Target, a ketosteroid isomerase-like protein from Sphingomonas (possibly one domain of it): MNKLTNWTRGAAAGTMALLLMTAVPAQAADNPQVSAEIMALARAQWAAEIAGAPIAQQNASMAEDYTEFNGDFPTLLVGKAMAMRMGDVALNDKAMFSDMQNPRVQTYGDTAILTYNFAGLRRAADGKVAPSLAKSSRVYVKQNGKWMMVHANFATIDSGH

Starting binder, a 63-residue minibinder: MEKRSFGDFEDFEESPDDEAYKKVLREVFGEEVRRAAKELLEKKPNDPVLRRIVRSLDRILDE

The two are predicted to dock like this:
């Protein structure tokens, strides 16, 4: 009687192989609607900045647990309240123009990552205007049907000005 | 990572226009922002960043 065929029943192995073949994680997809929504949120923030809107309006899409790296502080800013306070104190100038170049939005379900080359103009308190450059990353998570910014890295670049 | 030349700046893709942002830019600064950018460019006429900023402002404010 041949008993070796019982242990070669790879039913469990075949099931695991099938599961491995069907369990490939979803990759980021091009999502034009989400891309347009996320870029519009960034531009709405810049529009509110330029208009001199109240700080709460400028940060309406910022999550409460938001974190930020920027060129003005050597350490991570933690929390919406801290980010709003330090933004007010650190900015001795006024944004005149803000633009995103090479924008790309990577969407992973309810998470979206916006990356772009930032180029803008700022006017200092003494009236001097200079370009402002950064390699920028923003992370958004959909919370209660709304895209909220949970993290940003504003990696400033020396503009030579 | 390799350092890019001035030529690589022409590979930058512009973002789609945003009519709400354009409206606020025109209302708050109007021509002041374009003039300021062009004055900077006059001081450094070969600066690719300033050329790009002026090109974007010309498109936004003229359209």
């Amino acid at each position: 009687m041949n008993k070796l065929t019982n242990w070669t029943r790879g039913a469990a192995a075949g099931t695991m192989a099938l599961l491995l073949m069907t369990a490939v994680p979803a990759q980021a997809a091009d999502n034009p609607q989400v891309s347009a929504e996320i870029m519009a949120l960034a531009r709405a923030q810049w529009a509110a900045e330029i208009a001199g809107a109240p700080i709460a309006q400028q940060n309406a899409s910022m999550a409460e647990d938001y974190t930020e790296f920027n060129g003005d502080f050597p350490t991570l800013l933690v929390g919406k309240a801290m980010a709003m306070r330090m933004g007010d104190v650190a900015l001795n100038d006024k944004a005149m123009f803000s633009d995103m170049q090479n924008p790309r939005v990577q969407t992973y379900g309810d998470t979206a990552i916006l990356t772009y080359n930032f180029a803008g103009l700022r006017r200092a308190a003494d009236g001097k205007v200079a370009p402002s450059l950064a390699k920028s990353s923003r992370v958004y998570v959909k919370q209660n049907g709304k895209w909220m910014m949970v993290h940003a890295n504003f990696a400033t670049i020396d503009s030579g000005h | 990572m390799e350092k890019r030349s001035f030529g690589d700046f022409e590979d930058f893709e512009e973002s789609p226009d945003d009519e709400a942002y354009k409206k606020v830019l025109r209302e708050v600064f109007g021509e002041e922002v374009r003039r300021a950018a062009k004055e900077l460019l006059e001081k450094k006429p070969n600066d690719p960043v300033l050329r790009r900023i002026v090109r974007s402002l010309d498109r936004i404010l003229d359209e």

The site on the target spans a helix carrying R43, W46, A47, I50 and A51, strands that include A95 to Q101 and N117 to L133, and loops around N102 and H161. The binder meets it with a long loop and three helices. All structures and changes in binding here are computed; none is measured. Each variant is made from the best design so far, the incumbent, and compared with it.

What does I53W do in the binder's third helix?

Result: Predicted binding is much weaker. I53 packs against target F97, A119 and L121, whereas the tryptophan variant cannot be placed reliably on the target. The large ring probably does not fit the space.

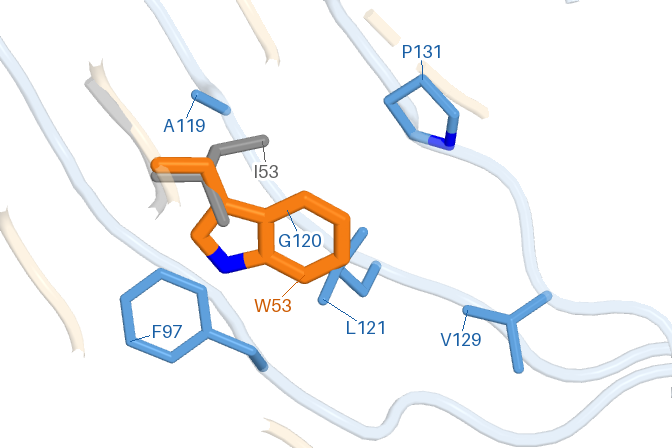
I53W laid onto the earlier pose near target F97, A119 and L121, with the old side chain gray, the new one orange and target residues blue. Only one of the repeated predictions is pictured each time, with dashes for its possible hydrogen bonds; a bond that most other predictions lack is treated as absent in the text.

How does V33E fare in the second helix?

Result: The variant is expected to be a weaker binder. Glutamate still touches target M96, as valine does, but a charge is probably unwelcome beside that nonpolar side chain. Binder V24 and V28 also lose contact with target I50.

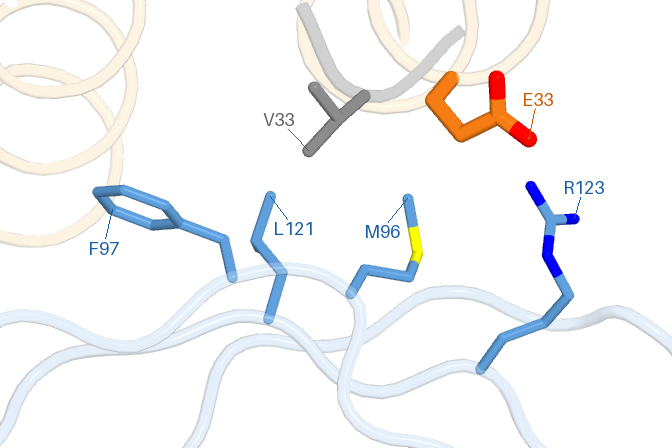
V33E near target M96, F97, L121 and R123.

What about A36M, a turn further along?

Result: This replacement is expected to reduce affinity. Methionine keeps alanine's contact with target V129 and reaches target M96, but binder E32 loses M96 and binder K44 loses a hydrogen bond to target G160. The extra bulk may displace its neighbors.

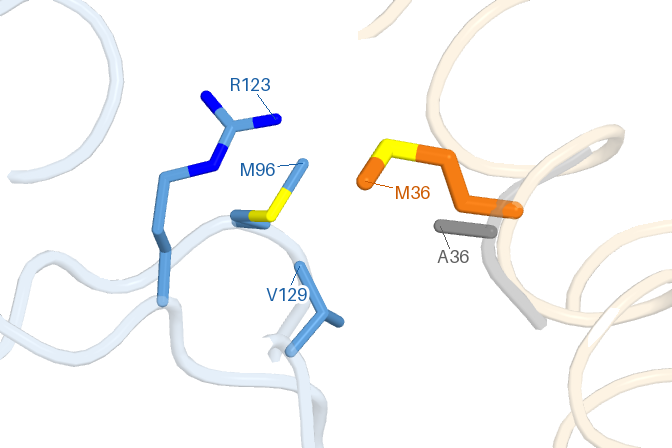
A36M near target M96, R123 and V129.

What comes of E32D/S56D, in the second and third helices?

Result: Predicted binding is essentially unchanged, and the incumbent stays. Binder D32 keeps the salt bridge to target R123 but no longer touches target M96. Binder D56 gives up serine's contact with target F97 and hydrogen bond to D99, bonding to target Q101 instead while sitting near D99's like charge. Gains and losses may cancel.

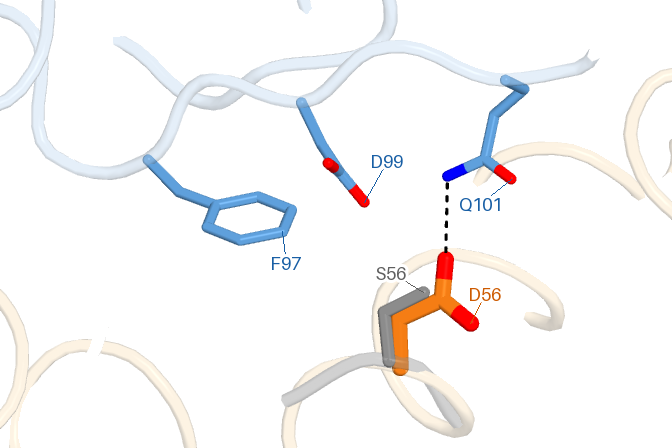
S56D near target F97, D99 and Q101.

How does the binder take two phenylalanines, L40F/L50F?

Result: It is less likely to bind, by the model. Binder F40 extends from target V129 to L121, A130, P131 and H161, while binder F50 keeps leucine's partners, target P131 and H161. Yet binder D47 loses its hydrogen bond to H161 and binder I53 loses target L121, suggesting crowding.

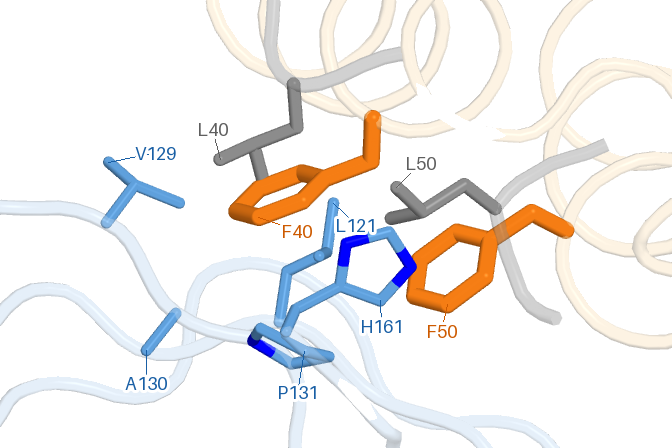
L40F/L50F near target L121, V129, P131 and H161.

What does D18E/L57V do, in the long loop and third helix?

Result: Expected affinity stays about level, so neither replacement is kept. Binder E18 adds a salt bridge to the existing contact with target R43 but approaches the like charge of target D99. Binder V57 still touches target F97. The binder shifts, and its S15 loses a hydrogen bond to R43, perhaps offsetting the new bridge.

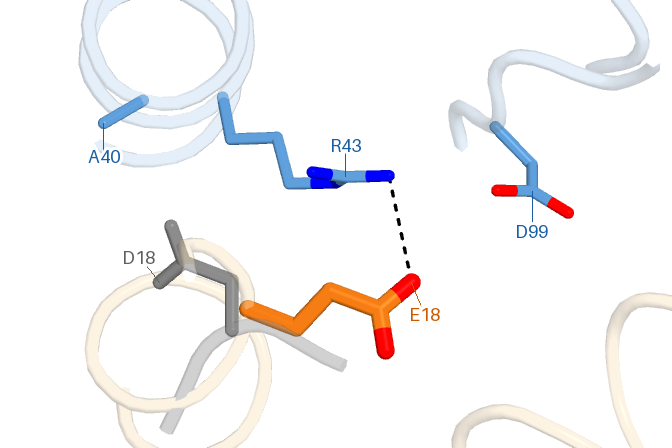
D18E near target A40, R43 and D99.

What happens with V33T?

Result: Predicted binding is weaker. Threonine has nearly valine's shape and still touches target M96, but swaps a methyl for a hydroxyl. Together with V33E, this suggests the position prefers a nonpolar side chain.

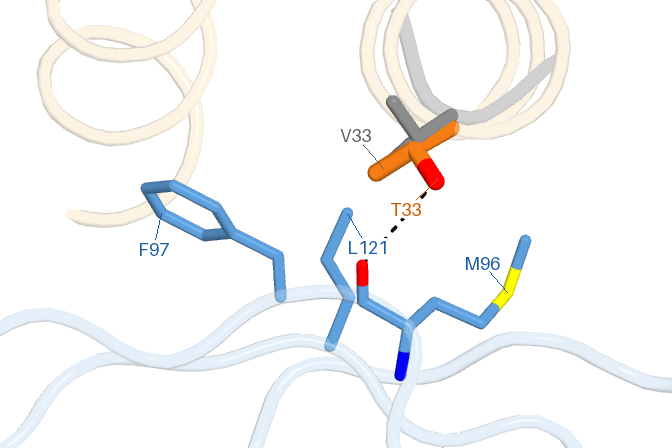
V33T near target M96, F97 and L121.

And L57I, in the third helix?

Result: The variant is expected to be a stronger binder and becomes the incumbent. Both isomers pack against target F97, so the contacts do not explain the gain. Isoleucine's branching may simply fit the ring better.

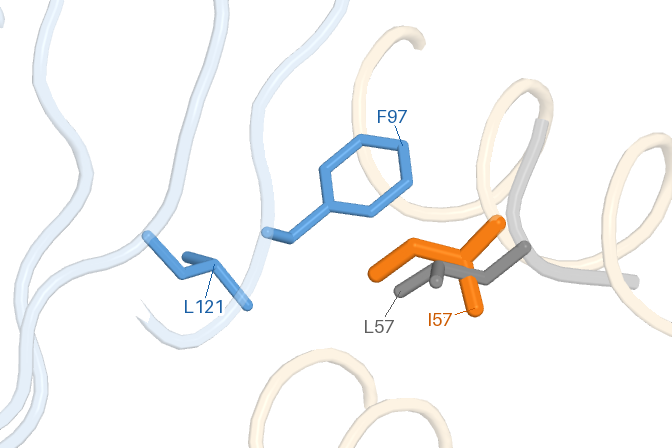
L57I near target F97 and L121.

How does V28E fare in the first helix?

Result: Predicted binding hardly moves, and the replacement is not kept. Glutamate retains valine's contact with target I50 and adds A51. Its methylene groups may supply the packing while the charge stays in water.

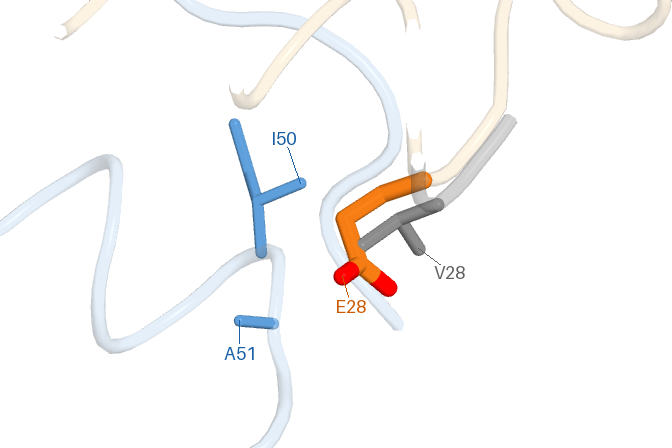
V28E near target I50 and A51.

What does L40F/L50I do?

Result: The pair is expected to reduce affinity sharply. Binder F40 again spreads beyond target V129 to A130, P131 and H161, and binder I50 retains target P131 and H161. The contacts do not account for so large a drop. F40 is common to both weakened pairs, which makes it a suspect, but it is never tested alone.

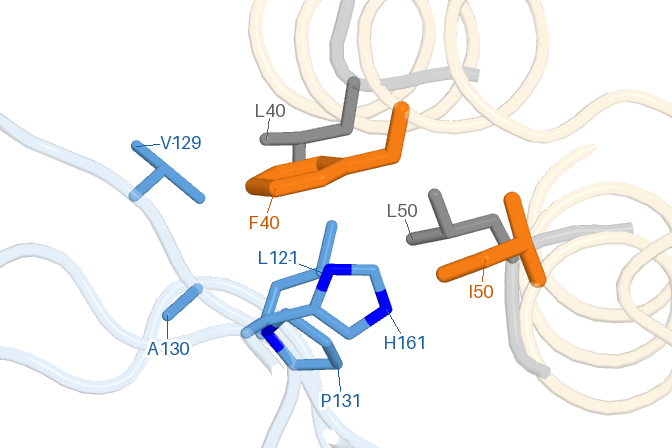
L40F/L50I near target V129, A130, P131 and H161.

What follows from Y21S, in the first helix?

Result: The variant is far less likely to bind, by the model. Tyrosine packs against target W46, A47 and I50 and hydrogen-bonds to the backbone of target S98. Serine only grazes target R43 and A47, and is apparently too short for either job.

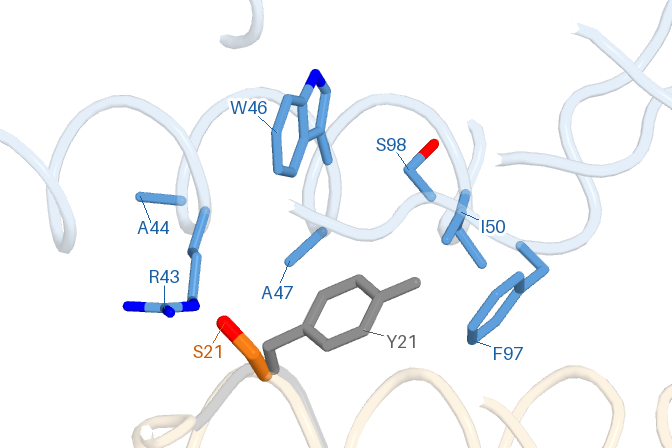
Y21S near target W46, A47, I50 and S98.

What about L25P, in the same helix?

Result: Predicted binding is much weaker. Leucine's contact with target F97 disappears and the binder shifts, its S15 and P16 losing hydrogen bonds to target M100 and R43. Proline lacks the backbone NH that a helix needs, so distortion probably adds to the lost packing.

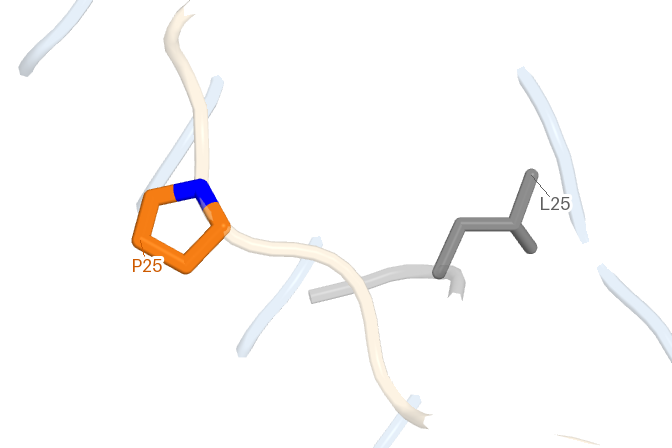
L25P, with the old binder laid onto the new pose and no target residue close enough to draw.

How does E13K/F29Y fare, in the long loop and first helix?

Result: The pair is expected to enhance affinity, and both replacements join L57I in the incumbent. Binder K13 keeps the same backbone hydrogen bonds to target N102. Binder Y29 preserves phenylalanine's packing against target I50 and M96, and its hydroxyl bonds to the backbone of target A95. That bond is a plausible contributor, though neither replacement is tested separately.

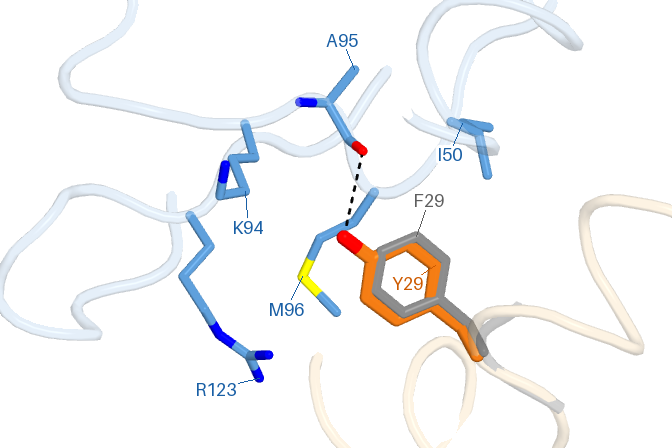
F29Y near target I50, A95 and M96.

What does V24S do in the first helix?

Result: A weaker binder is expected. Valine touches target A47, I50 and A51; serine touches only A47 and hydrogen-bonds to its backbone. The bond seems a poor trade for nonpolar surface against this helix.

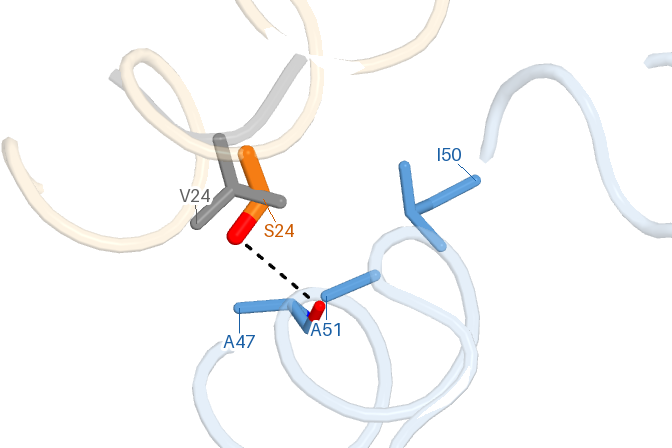
V24S near target A47, I50 and A51.

And V49S, in the third helix?

Result: The variant is about as likely to bind, by the model, and the incumbent stands. Serine keeps valine's contact with target L133 but loses P131, and binder D47 loses its bond to target H161. These contacts appear to matter little here.

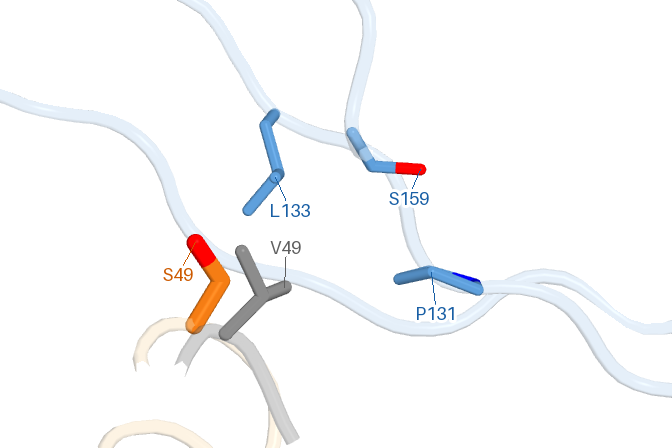
V49S near target P131, L133 and S159.

What comes of E14Y/E32K, in the long loop and second helix?

Result: Expected affinity falls steeply. Binder Y14 escapes glutamate's repulsion with target D99 but loses the hydrogen bond to target Q101. Binder K32 cannot form the salt bridge with target R123, being positive itself, and binder S15 lets go of target M100. The charge reversal is a plausible cause, but the two effects cannot be separated.

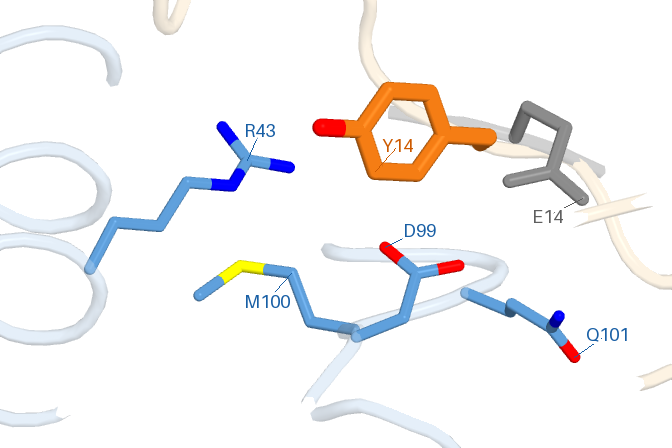
E14Y near target R43, D99, M100 and Q101.

What does D17P do in the long loop?

Result: Predicted binding is stronger, and this variant becomes the incumbent. Neither residue touches the target consistently. Elsewhere, binder V28 gains target A51 while binder V24 loses target I50 and A51, which does not explain the gain. Proline may stiffen the loop in its bound shape.

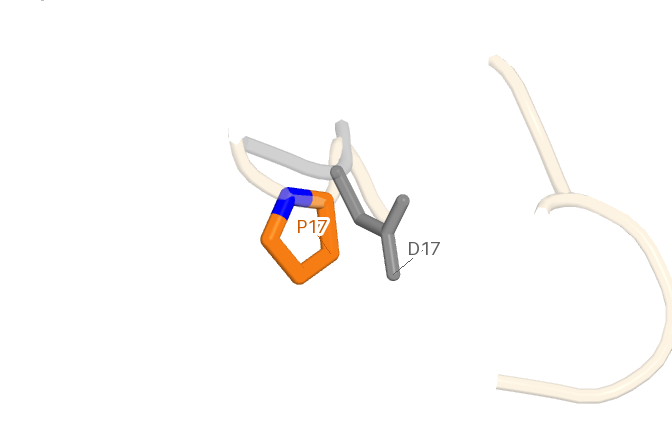
D17P, with no target residue close enough to draw.

The best design overall carries E13K/D17P/F29Y/L57I. It is expected to be a much stronger binder than the start, and its interface is modelled with confidence.

Final sequence: MEKRSFGDFEDFKESPPDEAYKKVLREVYGEEVRRAAKELLEKKPNDPVLRRIVRSIDRILDE

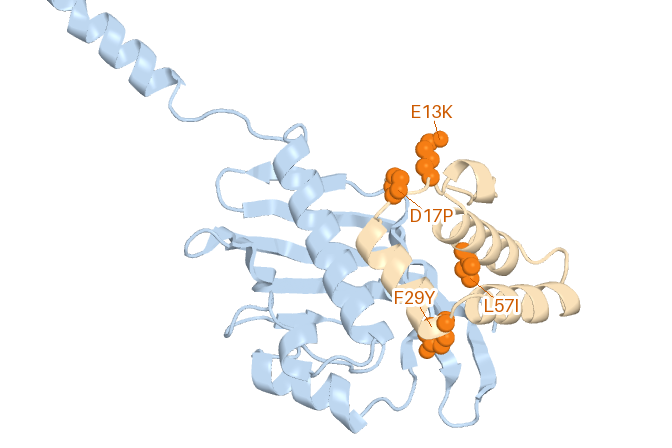
The final complex, target pale blue and binder pale orange, with side chains that differ from the start as orange spheres.

The predictions favor a closely fitted nonpolar core. Binder Y21 supplies a ring for target W46, A47 and I50 and a hydrogen bond to the S98 backbone. Binder L25, V33 and I57 meet target F97, V24 meets target A47, and I53 lies against target A119 and L121. These positions suit medium-sized aliphatic side chains.

Around that core, the favored design has tyrosine at binder 29 reaching the target A95 backbone and an acid at binder 32 facing target R123, although neither is tested alone. Its loop bonds to target R43, M100 and N102, with proline at binder 17. Binder positions 28 and 49 tolerate the polar replacements tried.

The predictions argue against extra bulk at binder 36 and 53, phenylalanine at 40 combined with replacements at 50, serine at 21 or 24, polar side chains at 33, proline at 25, and the E14Y/E32K pair. On this target, more contacts do not by themselves mean stronger predicted binding.